# Nanobody design review: a Dehalococcoidia VOC family protein

The starting design was a 116-residue nanobody (VHH), modelled against a VOC family protein from a Dehalococcoidia bacterium, possibly a single domain of it. Numbering runs sequentially along each chain, without an antibody scheme.

Target sequence: MPQPVVHFEISAKDRAKITDFYSQLFGWQVNADNPMNYGLASTKDGELGIDGGIYQQQDENDTPGVRVYAQVDDAAAYLAKAQELGGTPVQEAMEIPGMGIIIGMFLDPEGNRFGVIQPLHGHG

Starting nanobody: EVQLVESGGGQVETGGSLRLSCQASGSSFPPMVNAWFRQRPGKEREFVATILMPFAEITYGSSVKGRFTISRDNAKSTVYLQMNSLKPEDTAVYYCYAMQGRYRSWGQGTQVTVSS

The predicted pose of the binder on its target:
């Protein structure tokens, strides 16, 4: 079974400008009314599609771009496999405090960022 | 490496409020994850609140949910913990925590004392 993509993310130098672009282009509703001003983009039509986010880049090392997250059952194993296939891990598989998930990130062989997310079942 | 410094602790009466700040300095901010932990007297360090940026996910420990709010201000490189309806059991040293890339950083802590 393929590992599904469950989230997309747009890293923008100017979040408001990019939000306006996609809202006008695709009619996305983007809600940034949260404590970190993360632009949650609701794009699903029933079961069709995935939701995503648009956020303000503030680190020069985090370039503008579109990335996605695949849900996996073993984030560390997938990062290791990505490296064997010619990719470069850039965020080790690390459990996020209080969320019951592990997140990791790699660059594919052409430098595209790609995330993995592993749900956990209430284990600390 | 990112340096984290907490502030805003102090003594407050039961039912009162405090706002903790965590100032980040160094080359890597904003982090992917910010969190607050606390260590109550005689207890192990426990989870209080987490922000995960990629999904706008926020979660709270069950004992503080509804009373505490985590937030951050990227322009000031600062994360906050707004603590309302404080109780004596909230007395603890509060620690700021950040994850970015392979780095995990802890602040040195700020004391919160809630008096009856």
């Amino acid at each position: 079974m393929p590992q599904p993509v469950v989230h997309f993310e747009i890293s923008a130098k100017d979040r408001a400008k990019i939000t306006d672009f996609y809202s006008q282009l695709f009619g996305w509703q983007v809600n940034a009314d949260n404590p970190m001003n993360y632009g949650l983009a609701s794009t699903k039509d029933g079961e069709l599609g995935i939701d995503g986010g648009i956020y303000q880049q503030q680190d020069e090392n985090d370039t503008p771009g579109v990335r996605v997250y695949a849900q996996v059952d073993d984030a560390a194993a997938y990062l290791a496999k990505a490296q064997e296939l010619g990719g470069t891990p850039v965020q080790e598989a690390m459990e996020i405090p209080g969320m019951g998930i592990i997140i990791g990130m790699f660059l594919d062989p052409e430098g595209n960022r790609f995330g993995v997310i592993q749900p956990l079942h209430g284990h600390g | 490496e990112v340096q984290l410094v907490e502030s805003g602790g102090g003594q407050v009466e039961t039912g009162g409020s405090l706002r903790l700040s965590c100032q980040a300095s160094g080359s890597s901010f904003p982090p992917m994850v910010n969190a607050w932990f606390r260590q109550r007297p005689g207890k192990e360090r426990e989870f209080v609140a987490t922000i995960l940026m990629p999904f706008a996910e926020i979660t709270y420990g069950s004992s503080v949910k509804g009373r505490f709010t985590i937030s951050r201000d990227n322009a000031k490189s600062t994360v906050y913990l707004q603590m309302n309806s404080l109780k004596p059991e909230d007395t603890a040293v509060y620690y700021c925590y950040a994850m970015q890339g392979r780095y995990r950083s802890w602040g040195q802590g700020t004391q919160v004392t809630v008096s009856s």

CDR2 supplied much of the interface. Its M53, P54, F55 and A56 lay against target H7, Y38, L40, Y55, Y69 and I117, while I51 and I58 met the target's P35–M36 loop. Framework residues F37 and F47, with T50, L52 and Y97, cradled a second target loop at P97–M99. CDR1 reached target Q58, I96 and I103, and CDR3 lay along target Q91, E92 and M94.

All structures and binding effects described here were computed, not measured. Each variant was made from, and compared with, the best design up to that point, called the parent. Edits always refer to the nanobody.

## 1. T50→M

T50, in CDR2, hydrogen-bonded to the backbone of target P97 and touched target M99. Predicted binding was reduced with methionine, and no reliable pose emerged. Methionine has no hydroxyl to make that bond, and its length may have crowded the loop.

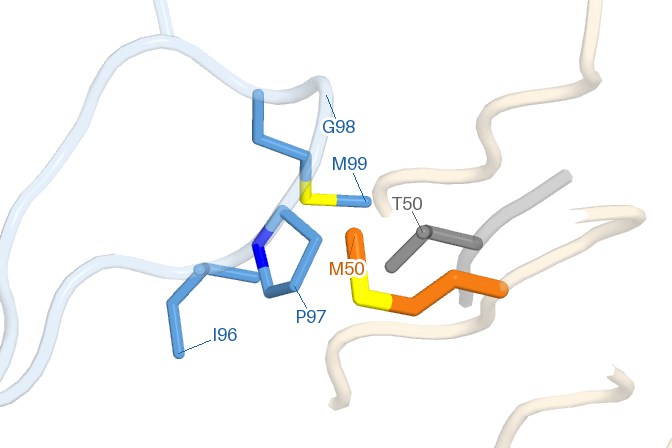
T50→M beside target I96, P97, G98 and M99, with the old side chain gray, the new one orange and target residues blue. Only one of the repeated predictions is pictured each time, with dashes for its possible hydrogen bonds; the discussion ignores those that don't recur across predictions.

## 2. E57→N

E57, also in CDR2, rested against target M99. The edit left predicted binding essentially unchanged, so the parent stayed. Asparagine kept that contact. Elsewhere, binder R102 reached target E92, while binder S71 and R72 let go of target P35. The negative charge at 57 appeared dispensable.

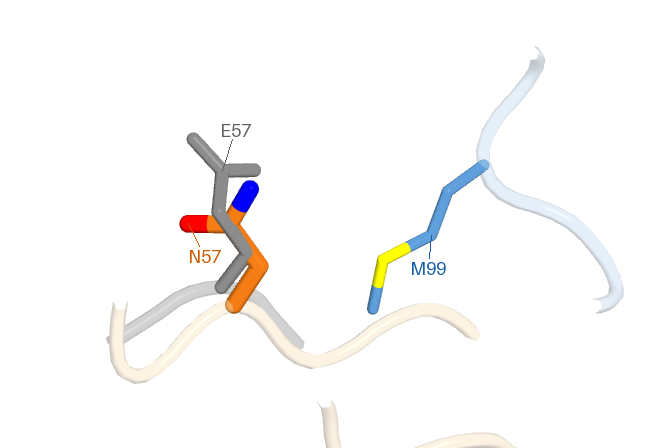
E57→N next to target M99.

## 3. M32→L/L52→V/A56→Y/E57→A

Binder M32 touched target I103, L52 touched target M99 and I103, A56 sat against target Y38 and L40, and E57 met target M99. Together the edits brought a large predicted loss, with no dependable pose. Tyrosine may have overfilled alanine's space, or valine fallen short of leucine's reach, but no edit was isolated.

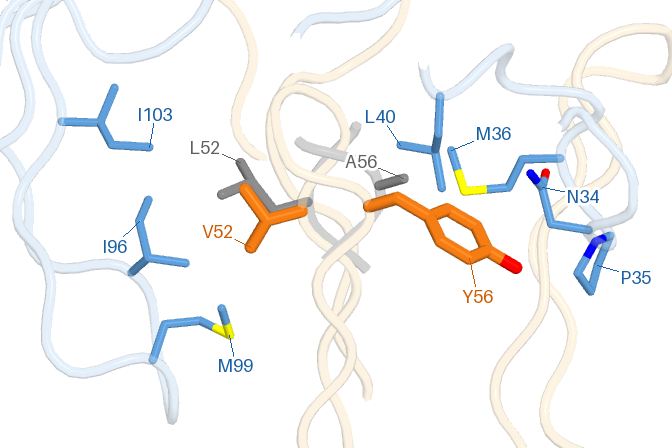
A56→Y and L52→V among target M36, L40, I96, M99 and I103.

## 4. F55→E

F55, in CDR2, lay against H7 and I117 on the target's strands. Predicted binding was greatly reduced, and the variant could not be placed with confidence. Glutamate probably gave up the ring's packing while putting a charge, costly to strip of water, beside a nonpolar side chain.

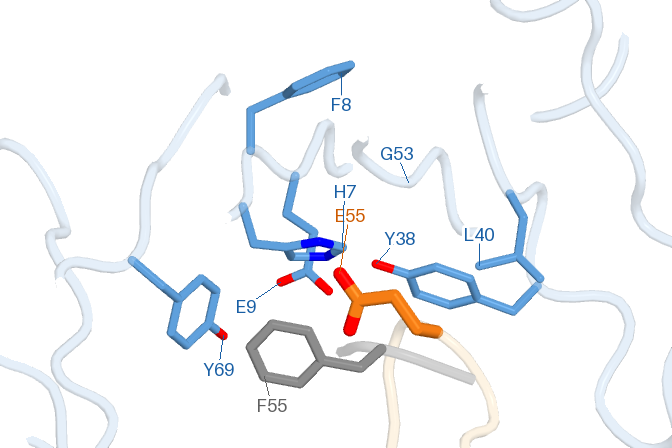
F55→E laid onto the parent's pose, near target H7, E9, Y38, L40 and Y69.

## 5. S28→T/F29→Y/M99→Q/Q100→N

In CDR1, S28 grazed target D59 and F29 grazed target Q58. In CDR3, the binder's M99 touched target M94 and I96, and Q100 brushed target Q91. The combination gave a predicted gain and became the parent.

Binder Y29 now lay along target Q58, D59 and E60 and hydrogen-bonded to the E60 backbone. Binder Q99 kept only target M94, T28 and N100 made no steady contact, and S71 and R72 released target P35. Tyrosine's pairing of ring and hydroxyl plausibly suited this polar stretch, though the credit belongs to the set.

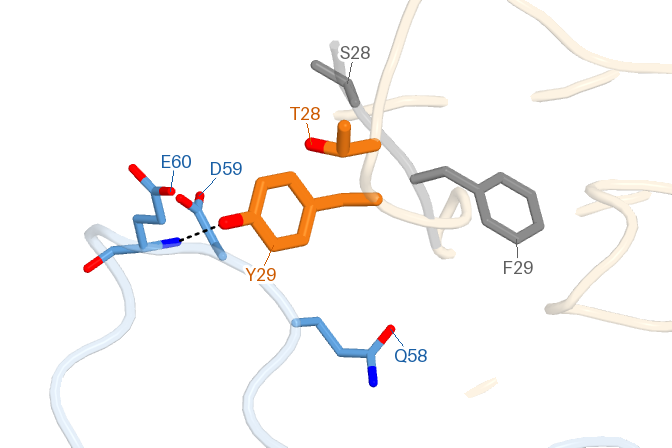
F29→Y and S28→T beside target Q58, D59 and E60.

## 6. I58→R

The binder's I58, in CDR2, rested on target P35. Arginine caused a large predicted loss and left the pose uncertain. A proline ring offers nonpolar surface and no charge partner, which likely favored the compact isoleucine.

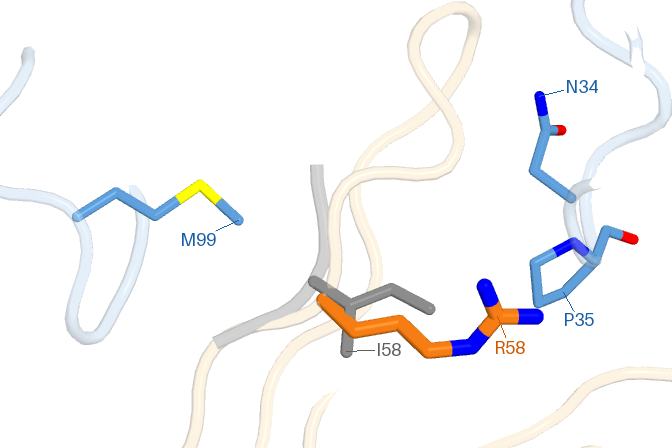
I58→R laid onto the parent's pose, near target N34, P35 and M99.

## 7. Y103→G

Y103, in CDR3, had no consistent contact with the target. With glycine, predicted binding was improved, and this variant became the parent.

G103 only skimmed target E92 and M94, but the pose shifted. Binder Y29 left target Q58 and D59 and its bond to E60 for target D62 and R113, and binder P30 reached target Y55. Glycine's own contacts do not explain the gain; less bulk or a more flexible CDR3 may have let the nanobody settle differently.

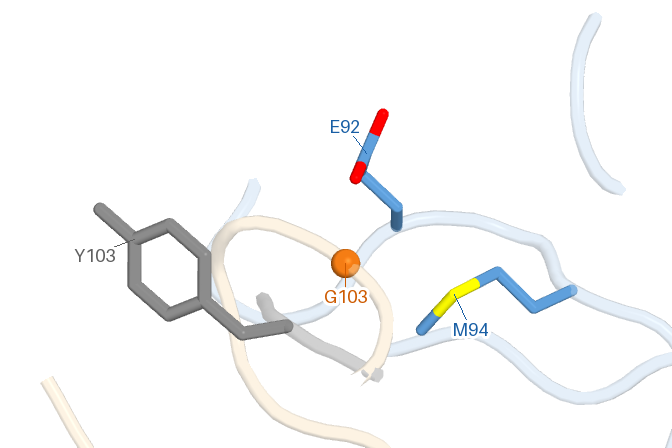
Y103→G near target E92 and M94.

## 8. S27→N/Q99→N

S27, in CDR1, lightly touched target N61, and Q99, in CDR3, leaned on target M94. The pair came out as a predicted loss. N99 still reached M94, while N27 had no lasting contact. Binder Y29, P30 and P31 lost target R113, Y55 and Y69 respectively, although P30 gained target Q58 and binder M32 gained target Q91 and M94. This rearrangement of CDR1 may have been the cost, but it cannot be assigned to either edit.

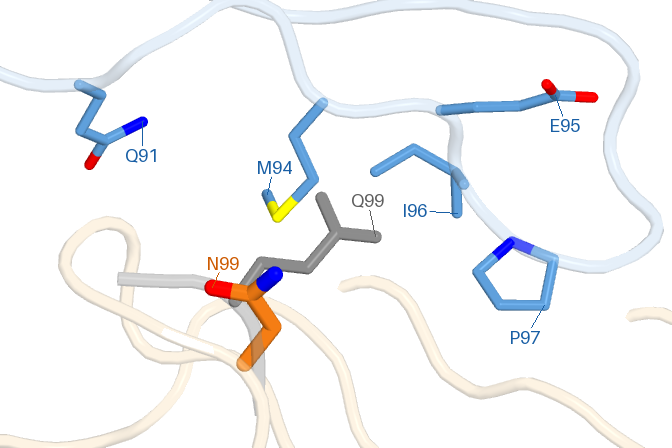
Q99→N beside target Q91, M94, E95, I96 and P97.

## 9. S27→E/A56→P

Binder S27 was at the fringe of target N61, and A56 nestled against target Y38 and L40. Predicted binding was sharply reduced, and no convincing pose remained. Proline removes a backbone NH and may have distorted the CDR2 turn, though the added charge at 27 could also have contributed.

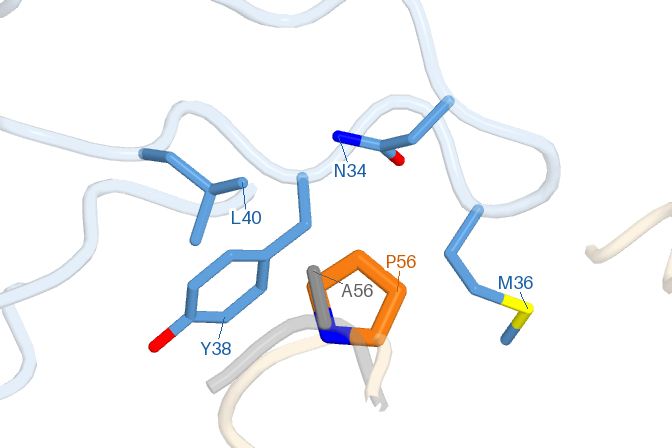
A56→P among target N34, M36, Y38 and L40.

## 10. T28→W/I51→P/L52→I/Y97→F

In this parent, T28 hydrogen-bonded to target Q58. Binder I51 touched target M36, L52 touched target M99 and I103, and Y97 lay on target P97. A large predicted loss followed, without a trustworthy pose. Proline at the start of CDR2 was a plausible cause, as was trading threonine's hydroxyl for a bulky indole, but the effects could not be separated.

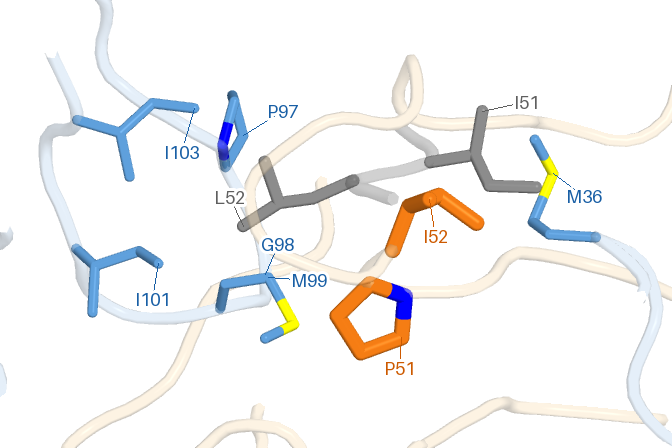
L52→I and I51→P near target M36, P97, M99, I101 and I103.

## 11. L52→F

Binder L52 sat against the nonpolar target residues M99 and I103. Phenylalanine produced a large predicted loss. The ring kept those neighbors and added target I96 and I101, but the pose shifted: binder Y29 moved from target D62 and R113 to Q57–D59, and binder P30 lost target Y55. The larger side chain probably fitted only by displacing the rest of the nanobody.

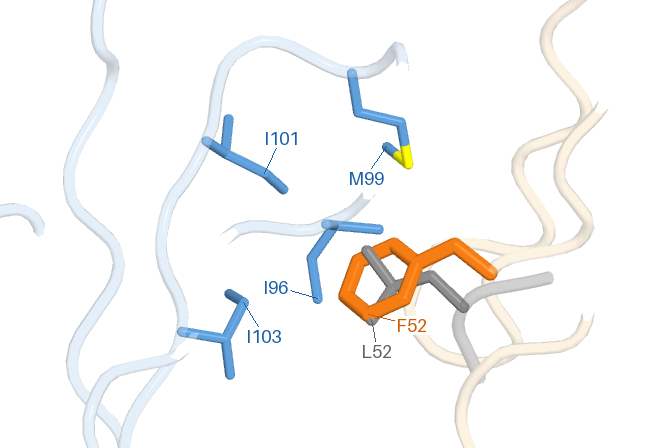
L52→F among target I96, M99, I101 and I103.

## 12. F55→N/R104→E

Binder F55 contacted target H7 and I117, and R104, in CDR3, lay against target M94. Predicted binding was heavily reduced, with no settled pose. Asparagine offered far less packing surface than the ring. Glutamate may also have been repelled by target E92, the salt-bridge partner of R104 in the starting design. Either change could have been responsible.

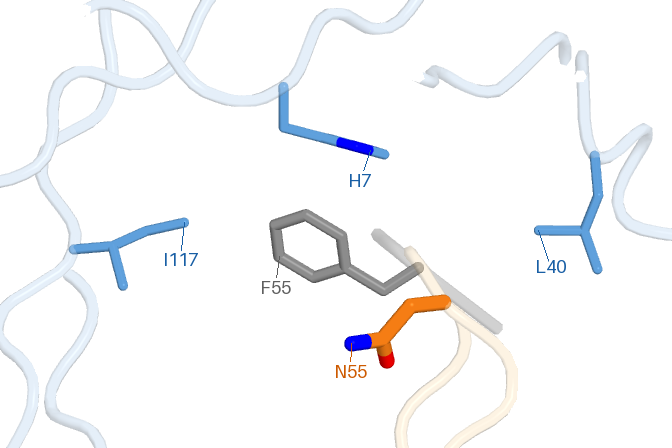
F55→N near target H7, L40 and I117.

## 13. F55→Y/N100→I

Binder F55 lay on target H7 and I117, while N100 just reached target Q91 and E92. The outcome was a large predicted loss, and the pose was unresolved. The site may have lacked room or a partner for tyrosine's hydroxyl, but isoleucine beside polar target residues was an equally untested suspect.

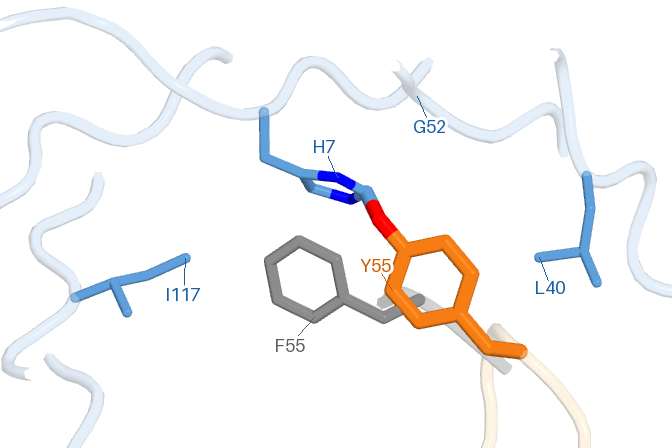
F55→Y near target H7, L40, G52 and I117.

## 14. P54→H/F55→W

Binder P54 rested on target Y69, next to F55 on target H7 and I117. Predicted binding was reduced. H54 hydrogen-bonded to target E9 and Y69 and touched target Y55. Binder W55 hydrogen-bonded to target H7, kept I117 and added Y69 and I103. The pose also shifted, pulling binder Y29 off target D62 and R113 and binder P30 off target Y55. The new bonds apparently did not repay that displacement or the loss of proline's rigidity.

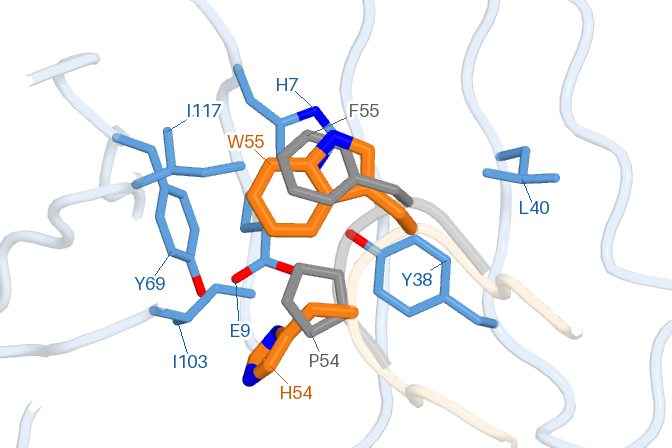
F55→W and P54→H among target H7, E9, Y69, I103 and I117.

## 15. F55→R

This edit replaced only the ring lying against target H7 and I117. It led to a large predicted loss and no credible pose. Since both charges had now fared poorly as single edits, the site probably needed nonpolar packing more than any electrostatic partner.

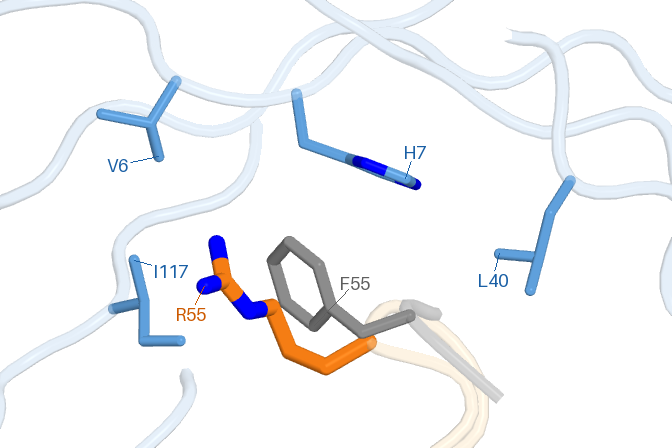
F55→R laid onto the parent's pose, near target V6, H7, L40 and I117.

## 16. M53→R/E57→M

Binder M53 touched target M36, Y38 and Y55, and E57 touched target M99. The variant showed a predicted gain and replaced the parent.

R53 formed a salt bridge with target E9 and still lay against target Y38 and Y55. Binder M57 covered target M99 and I101. In CDR1, Y29 traded target D62 for M105, P30 gained target Q58 and D62, and P31 lost target Y69 and Q91. Arginine likely suited an acid flanked by aromatic rings, and methionine a nonpolar patch, but neither was tested alone.

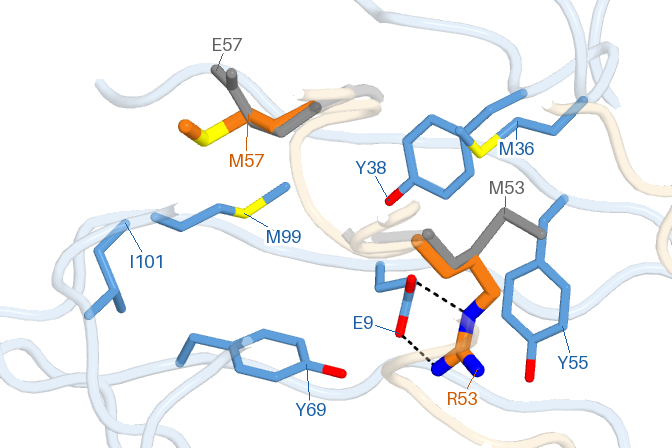
M53→R and E57→M among target E9, Y38, Y55, M99 and I101.

## The resulting design

Variant 16 was the best overall, with a confidently modelled interface and a large predicted gain over the start. It carried S28→T/F29→Y/M53→R/E57→M/M99→Q/Q100→N/Y103→G.

Final nanobody: EVQLVESGGGQVETGGSLRLSCQASGSTYPPMVNAWFRQRPGKEREFVATILRPFAMITYGSSVKGRFTISRDNAKSTVYLQMNSLKPEDTAVYYCYAQNGRGRSWGQGTQVTVSS

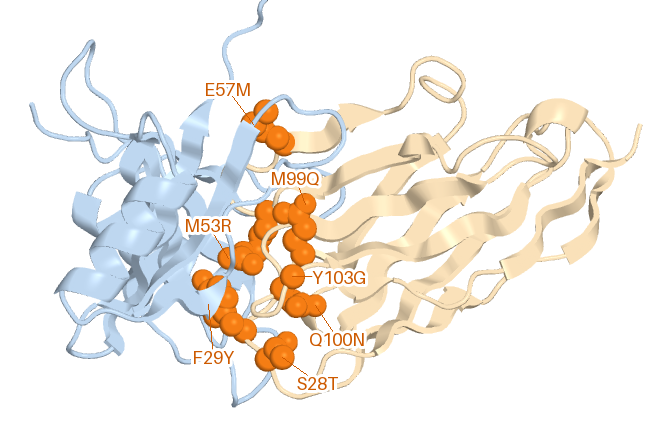
The final complex, with the target pale blue, the nanobody pale orange and side chains that differ from the start as orange spheres.

## What the target wants from a binder

The predictions favor a closely fitted, mostly nonpolar CDR2. The clearest preferences were for phenylalanine at binder position 55, against target V6, H7 and I117; leucine at 52, against target I96 and M99; threonine at 50, bonding to the target P97 backbone; and isoleucine at 58, on target P35 and M36. The binder's aromatic F37, F47 and Y97 surrounded target P97 in both the starting and final designs.

Glycine was favored over tyrosine at binder position 103. On the weaker evidence of combined edits, the predictions also favor arginine at 53 facing target E9, methionine at 57 over target M99 and I101, tyrosine at 29, and keeping P54 and the small A56.

They argue against charge at binder positions 55 and 58, extra bulk at 50 and 52 and, less certainly, new prolines at 51 and 56. Added local contacts were not enough: where larger CDR2 side chains shifted the pose and drew CDR1 away from target Y55 and R113, predicted binding was reduced.